# Designing a minibinder for a Leptospira OmpA-like domain

The residue to keep your eye on here is an arginine. It sits on a helix of the target, an OmpA-like domain-containing protein from Leptospira, with greasy leucine, isoleucine and phenylalanine side chains around it and glutamates close by. A binder has to satisfy its positive charge and still cover the greasy surface.

Target: MIFENPYQKTEKQTDVTSFTIYFAKKSNLIPKPDLVRLQTVADFLNRNRNYEIHIDAHAVEGKNNEENIMISEKRSLEVERFLLIHFVEPNQIRRLFYGNTKSPNQTKEHEALNRRVEIQLHPMN

Starting minibinder: MSERVLRHFLAYLDAFRRSRGRPPPVSPEVARRLLERVEALLDRLAGEDPARIWEAIDREIGRAFDALD

The predicted pose of the binder on its target:
Amino acid sequence: MIFENPYQKTEKQTDVTSFTIYFAKKSNLIPKPDLVRLQTVADFLNRNRNYEIHIDAHAVEGKNNEENIMISEKRSLEVERFLLIHFVEPNQIRRLFYGNTKSPNQTKEHEALNRRVEIQLHPMN
Amino acid sequence: MSERVLRHFLAYLDAFRRSRGRPPPVSPEVARRLLERVEALLDRLAGEDPARIWEAIDREIGRAFDALD
Repeated sequence: MIFENPYQKTEKQTDVTSFTIYFAKKSNLIPKPDLVRLQTVADFLNRNRNYEIHIDAHAVEGKNNEENIMISEKRSLEVERFLLIHFVEPNQIRRLFYGNTKSPNQTKEHEALNRRVEIQLHPMN
Repeated sequence: MSERVLRHFLAYLDAFRRSRGRPPPVSPEVARRLLERVEALLDRLAGEDPARIWEAIDREIGRAFDALD
């Protein structure tokens, strides 16, 4: 009864419940290791219809705010279409993009850390 | 092919076109033909790593839309 599954590795071992995808400058190409993680996420969402994925995309390397919004949107769309081709239901996907408005440290040294999509899994209620 | 599979593929195609800056007009008939091509590709790539499969699907769909212009 109080025995929880001590081998519930999907939820704990790989940070599947949250992780960050980092992108090259002005790119929306998802790195290969993150495609593997996203496939694991998609499998989880298919087994758990009461969970949703939050996709929060960012870009700081554009010429202006409008370009940052466009780059962040494209990053969010790449993640979304990967999930859709792996049969995640559209109602399980919360996709948002912020340009540079949610990246508090925008120094050049931190640019690579801000070229990102944040992934979180949440129960829907 | 189930209605659910086609519905998901239509949503995928819409996201693909939006990410490429193209308007999203896809009829179910066009989507079905593209899905058949994607399914054939998946059969040929069975067992490959996910990144290679993803890139192949992306290239196949991109070529199909370029040909519609």

That arginine is Arg81 of the target. In the starting model, binder helix 1 runs across it and helix 3 reaches it from the side. Every gain, loss or tie below is a computed estimate, and the structures are computed too; nothing was measured.

## Arg81 and the Glu89 edge

Variant Y12R/D58L, scored against the target: a predicted loss in affinity, so the starting design stayed the current lead. Binder Tyr12 (helix 1) had hydrogen-bonded to target Arg81 and packed on it and on Ile85, while binder Asp58 (helix 3) formed a salt bridge with Arg81. The mutant had no reliable modelled pose. Adding a positive charge near Arg81 and removing a negative one probably hurt, but the two swaps can't be separated.

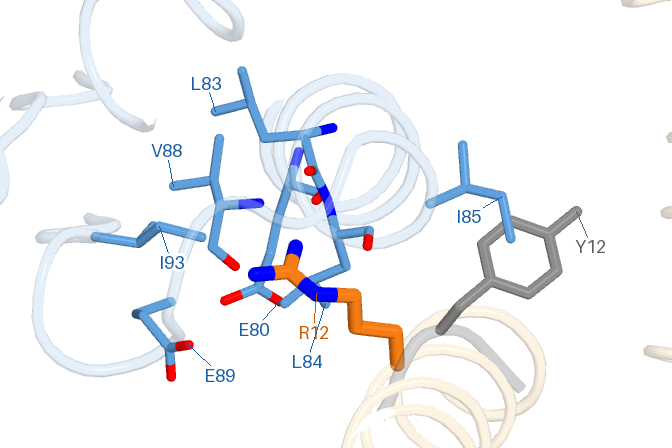
Close-up of Y12R laid onto the earlier design's pose, with the old side chain gray, the new one orange, and target residues including Leu84, Ile85 and Glu89 blue. These views use one predicted model apiece and draw its polar contacts as dashes; the text goes by what most predictions agree on, which may be fewer bonds.

So here's the deal with the R7Q/F16H variant: it was predicted to bind the target worse, and the lead didn't change. On helix 1, binder Arg7 had a salt bridge with target Glu89, and binder Phe16 packed on Arg81. Glutamine has no charge to offer Glu89, and histidine is smaller and more polar than phenylalanine. Either could have contributed; the new contacts weren't modelled reliably.

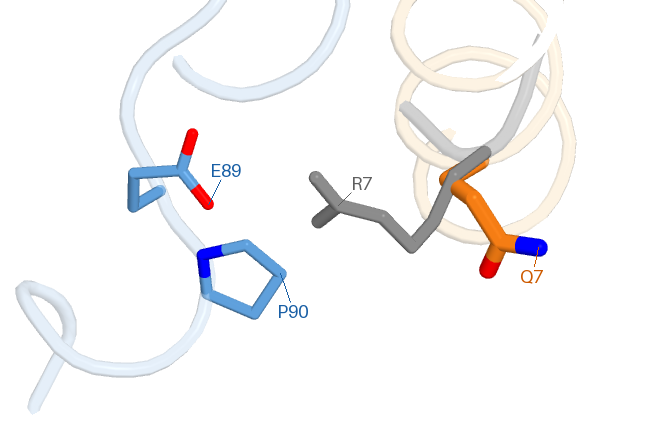
Close-up of R7Q laid onto the earlier design's pose, with target Glu89 and Pro90.

Effect on affinity, R7N: none expected, and the starting design remained the lead. Binder Asn7 held no lasting contact with the target, so the salt bridge to Glu89 was gone, as was the packing of binder Val5 on target Phe87. The flat result suggests that the Arg7 salt bridge, at the rim of the site, contributed little.

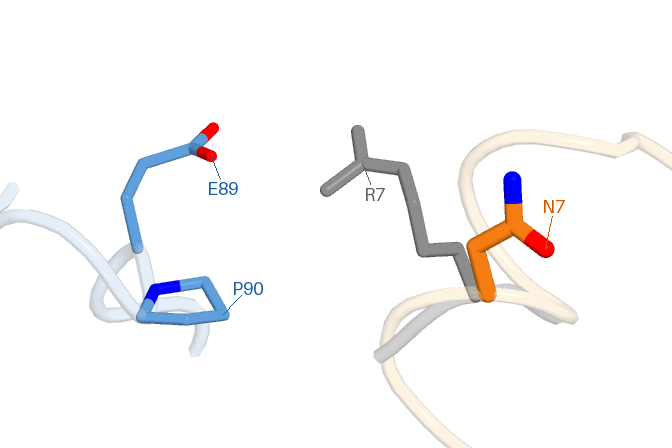
Close-up of R7N, with target Glu89 and Pro90.

## The inner face of helix 1

Once A15L was introduced, the binder became a much weaker binder by prediction, and the swap was dropped. Binder Ala15 is a small residue in the middle of helix 1, packed on target Arg81. Leucine is much bulkier, and there may not have been room for it, though the modelled pose was too uncertain to show that.

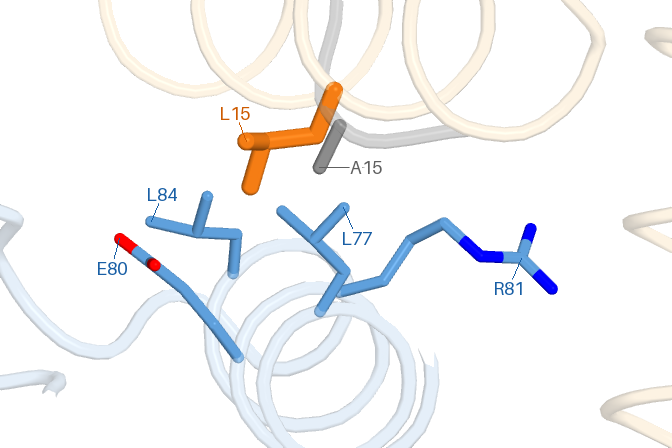
Close-up of A15L, with target Leu77, Glu80, Arg81 and Leu84.

Variant F9R, scored against the target: a large predicted loss in affinity, with the lead unchanged. Binder Phe9 (helix 1) had packed on target Ile85. Arginine put a positive charge where a greasy ring had met a greasy side chain, a likely reason for the drop, although the new side chain's position wasn't dependable.

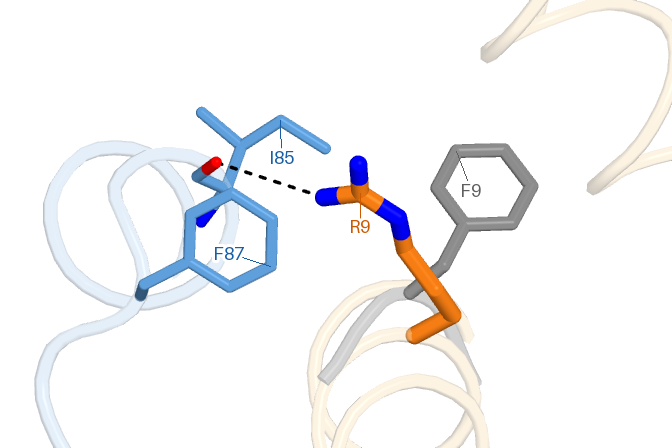
Close-up of F9R, with target Ile85 and Phe87.

So here's the deal with the R18D variant: it was predicted to bind the target far worse, and the starting design stayed in front. Binder Arg18, further along helix 1, had packed on target Leu77 and formed a salt bridge with Glu80, despite sitting near the like-charged Arg95. Aspartate would swap attraction to Glu80 for repulsion, which probably outweighed any relief near Arg95. No clear pose backed this up.

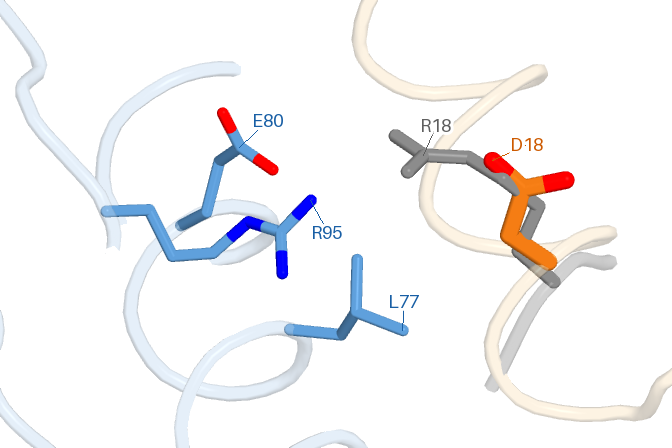
Close-up of R18D, with target Leu77, Glu80 and Arg95.

## From Glu89 across to Leu84

Effect on affinity, R7F: none expected, so the lead stood. Binder Phe7 found no stable partner on the target. The Glu89 salt bridge disappeared, and binder His8 lost its packing on Phe87 and its hydrogen bonds to the backbone of Phe87 and Val88. The contacts don't explain why so many losses cost so little.

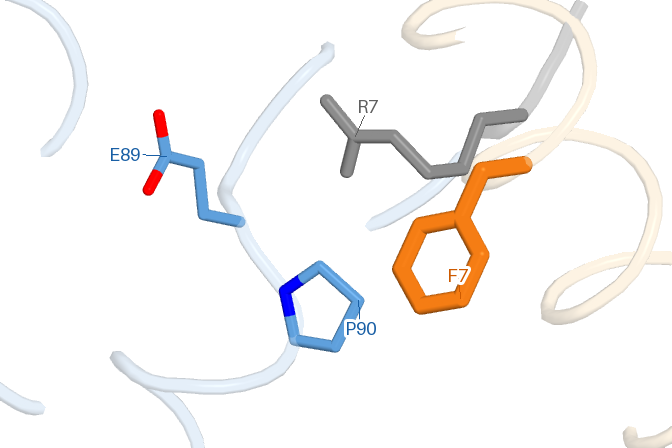
Close-up of R7F, with target Glu89 and Pro90.

Once A15R/W54M was introduced, the binder became a weaker binder by prediction, and neither swap was kept. Binder Ala15 had packed on target Arg81, while binder Trp54 (helix 3) covered Leu35, Arg81, Phe82 and Ile85. The mutant brought a like charge towards Arg81 and gave up a broad aromatic ring, both plausible costs. With an unreliable pose and two swaps, the blame can't be divided.

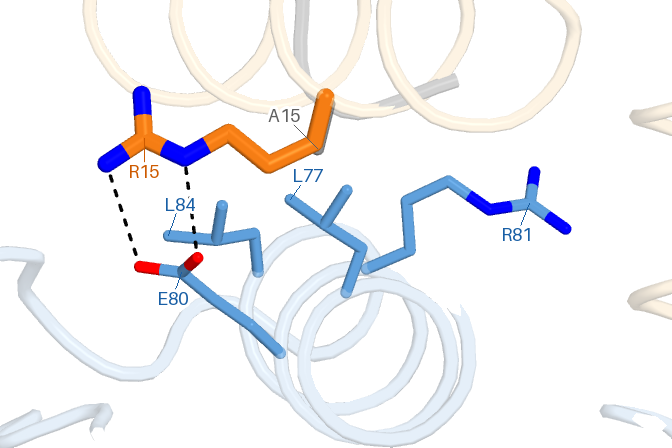
Close-up of A15R, with target Leu77, Glu80, Arg81 and Leu84.

Variant A11L, scored against the target: a predicted gain in affinity, and it became the current lead. Binder Ala11 (helix 1) had packed on target Leu84; Leu11 kept that contact and added Pro90. Binder Ser19 also picked up a hydrogen bond to Asn28, while His8 lost its bond to the backbone of Phe87. The simplest reading is that a larger nonpolar side chain covered more nonpolar surface.

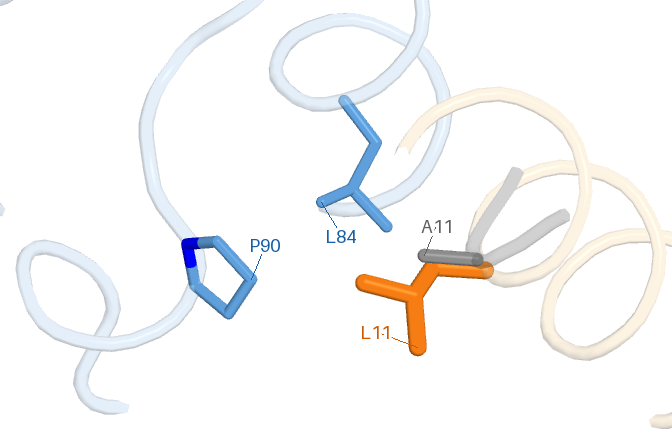
Close-up of A11L, with target Leu84 and Pro90.

## Helix 1 and helix 3 around Arg81

So here's the deal with the A15E/E55A variant: it was predicted to bind the target far worse, so the A11L design stayed the lead. Binder Ala15 had packed on Arg81, and binder Glu55 (helix 3) had only a faint contact with target Lys32. Glu15 might have attracted Arg81, but it would also sit near Glu80, a possible source of repulsion. The pose was unclear, and the swaps weren't tested apart.

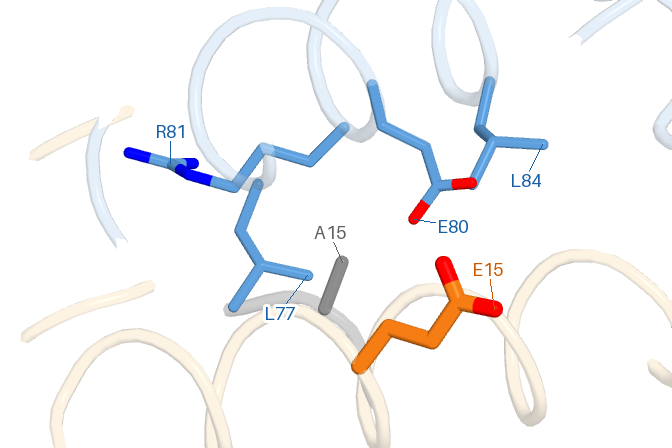
Close-up of A15E laid onto the earlier design's pose, with target Leu77, Glu80, Arg81 and Leu84.

Effect on affinity, D58N: strongly detrimental by prediction, with no change of lead. Binder Asp58 had a salt bridge with target Arg81 while sitting near the like-charged Glu78. Asparagine is similar in size and still polar, but uncharged, so the missing negative charge is the likely problem. The mutant's own contacts couldn't be read with confidence.

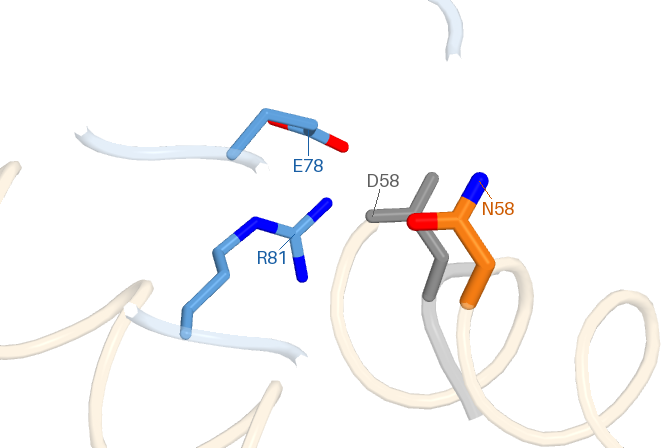
Close-up of D58N laid onto the earlier design's pose, with target Glu78 and Arg81.

Once D58A was introduced, the binder became a far weaker binder by prediction, and the lead held again. The salt bridge to Arg81 was gone, Ala58 made only slight contact with target Ile85, and binder Ser19 lost its hydrogen bond to Asn28. As with asparagine, the likely cost was the lost charge, even though removing it also took away a like charge near Glu78.

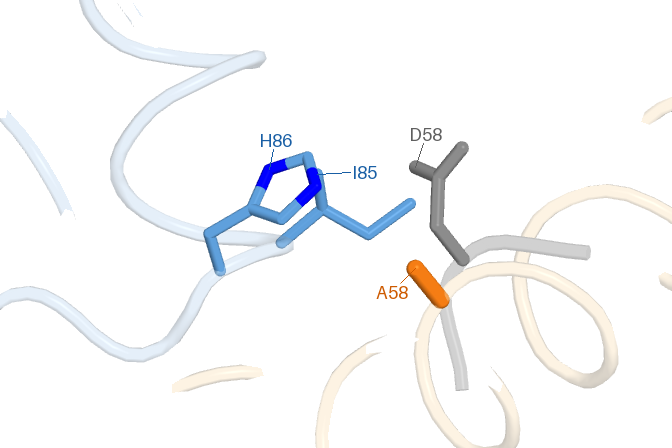
Close-up of D58A, with the old binder laid onto the new pose and target Ile85 and His86 shown.

## The middle of helix 1

Variant A15V/P24G, scored against the target: a predicted gain in affinity, and both swaps were carried into the new lead. Binder Val15 packed on target Leu77, Glu80, Arg81 and Leu84, where alanine had reached only Arg81. Binder Tyr12 also gained packing on Leu84, while His8 lost its bond to the backbone of Val88 and Ser19 its bond to Asn28. Loop position 24 had no steady target contact before or after. Valine's modest extra bulk is a reasonable explanation, but glycine's share is unknown.

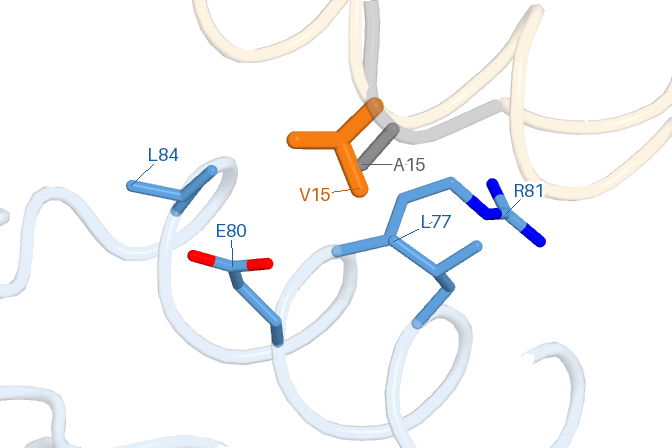
Close-up of A15V, with target Leu77, Glu80, Arg81 and Leu84.

So here's the deal with the F16L variant: it was predicted to bind the target far worse, and the lead stayed put. Leu16 still packed on target Arg81, as Phe16 had, and binder His8 regained its hydrogen bond to the backbone of Val88. The listed contacts therefore don't account for the size of the drop; losing the aromatic ring beside a positive charge may be part of it.

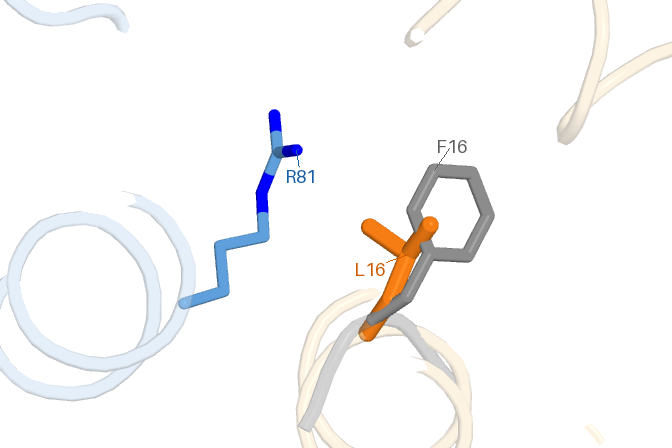
Close-up of F16L, with the old binder laid onto the new pose and target Arg81 shown.

Effect on affinity, S2D/Y12V: strongly detrimental by prediction, so neither swap was kept. Binder Ser2, in the leading loop, had no steady target contact. Tyr12 had hydrogen-bonded to Arg81 and packed on Arg81, Leu84 and Ile85. Valine is smaller and can't make that side-chain hydrogen bond, which probably mattered, though the pose was unsettled and Asp2's effect wasn't isolated.

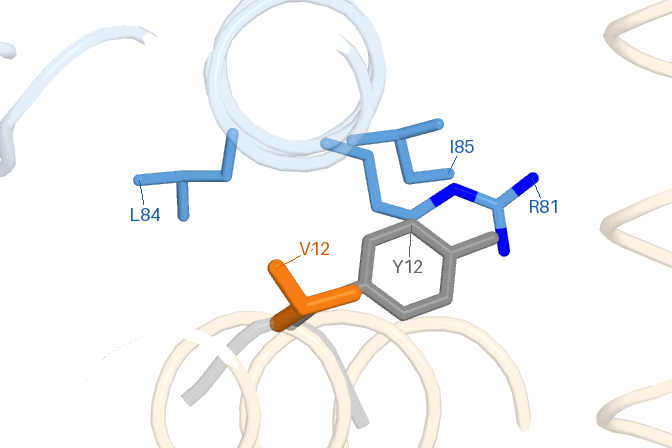
Close-up of Y12V, with target Arg81, Leu84 and Ile85.

## The Glu78 end and the start of helix 3

Once S19E was introduced, the binder became a weaker binder by prediction, and the lead was unchanged. Binder Ser19 (helix 1) had packed on target Leu77 and hydrogen-bonded to Glu78. Glu19 kept the packing, bonded to Asn28 and formed a salt bridge with Arg81, but sat near the like-charged Glu78. Binder Arg4 and Arg7 gained contacts as well, while Tyr12 lost Leu84 and Trp54 lost Ile85. Repulsion from Glu78 may have offset the gains.

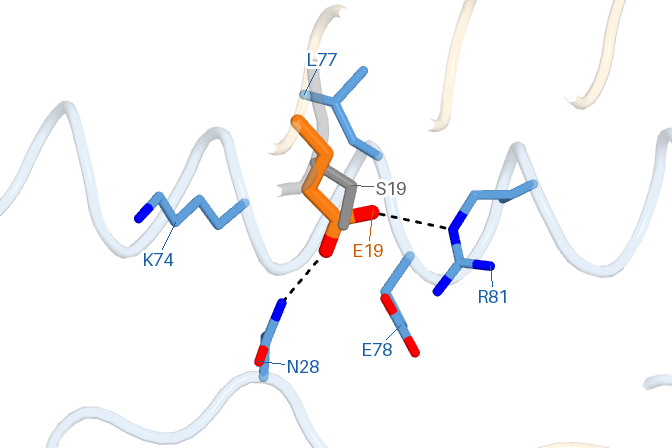
Close-up of S19E, with target Asn28, Leu77, Glu78 and Arg81.

Variant Y12M/R18K, scored against the target: a large predicted loss in affinity, with the lead retained. Met12 still packed on Arg81, Leu84 and Ile85 but lost tyrosine's hydrogen bond to Arg81. Lys18 kept only a trace of Arg18's packing on target Leu77. New contacts from binder Ser19, Arg20 and Pro50 didn't make up for this. The missing hydrogen bond is a likely factor, but the swaps came as a pair.

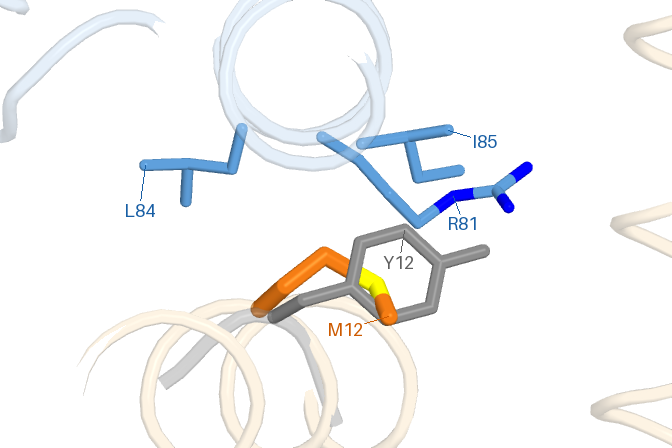
Close-up of Y12M, with target Arg81, Leu84 and Ile85.

So here's the deal with the S19E/P50I variant: it was predicted to bind the target better, and it became the current lead. Glu19 made the same contacts as when swapped in alone, including the Arg81 salt bridge and the closeness to Glu78. Binder Ile50, at the start of helix 3, packed on target Leu35, Gln39 and Phe82, where proline had scarcely met Gln39. Trp54 also kept Ile85 this time. Since S19E alone was predicted to be worse, adding isoleucine made the difference in that setting, probably through extra nonpolar contact.

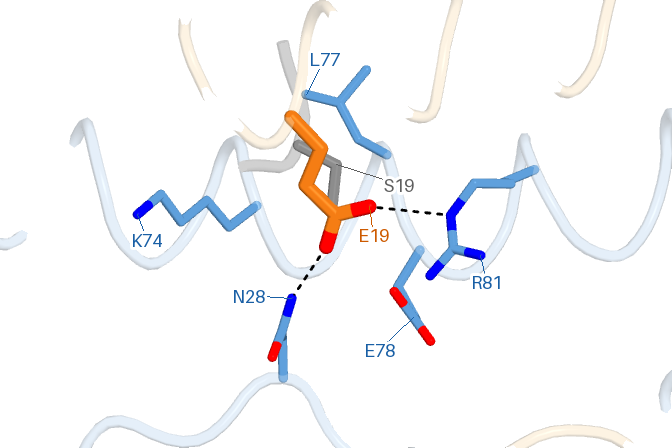
Close-up of S19E in the S19E/P50I variant, with target Asn28, Leu77, Glu78 and Arg81.

That last lead was the overall best, predicted to bind far better than the starting design. It carries A11L, A15V, S19E, P24G and P50I.

Final design: MSERVLRHFLLYLDVFRRERGRPGPVSPEVARRLLERVEALLDRLAGEDIARIWEAIDREIGRAFDALD

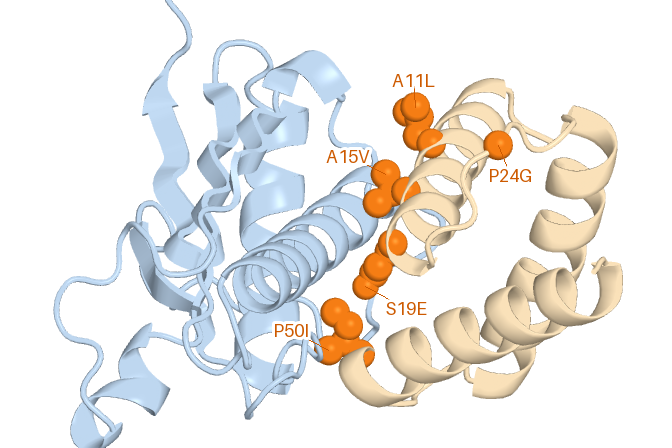
The whole final complex, target pale blue and binder pale orange, with the side chains that differ from the start as orange spheres.

## What this target wants from a binder

The predictions favor a helix 1 that presents nonpolar bulk with polar groups at chosen points. Position 9 favors phenylalanine over arginine against target Ile85, and position 11 favors leucine against Leu84 and Pro90. Position 15 looks size-limited: leucine was predicted to be far worse, while valine did well alongside P24G. Charged residues there also fared badly, but only in paired swaps.

Around Arg81, the predictions favor aspartate at 58, since both asparagine and alanine cost a lot. They favor phenylalanine at 16 over leucine, and tyrosine at 12, though every Tyr12 swap had a partner. Tryptophan at 54 covers a lot of surface, but its one replacement was also paired. Arginine at 18 suits Glu80; avoid aspartate there.

Position 7 looks forgiving, as asparagine and phenylalanine were both predicted neutral. Glutamate at 19 is favored only together with isoleucine at 50, and isoleucine was never tried without it. In short, cover the greasy patch, answer Arg81 with negative charge and aromatic rings, and keep mismatched charges and oversized side chains out of the middle of helix 1.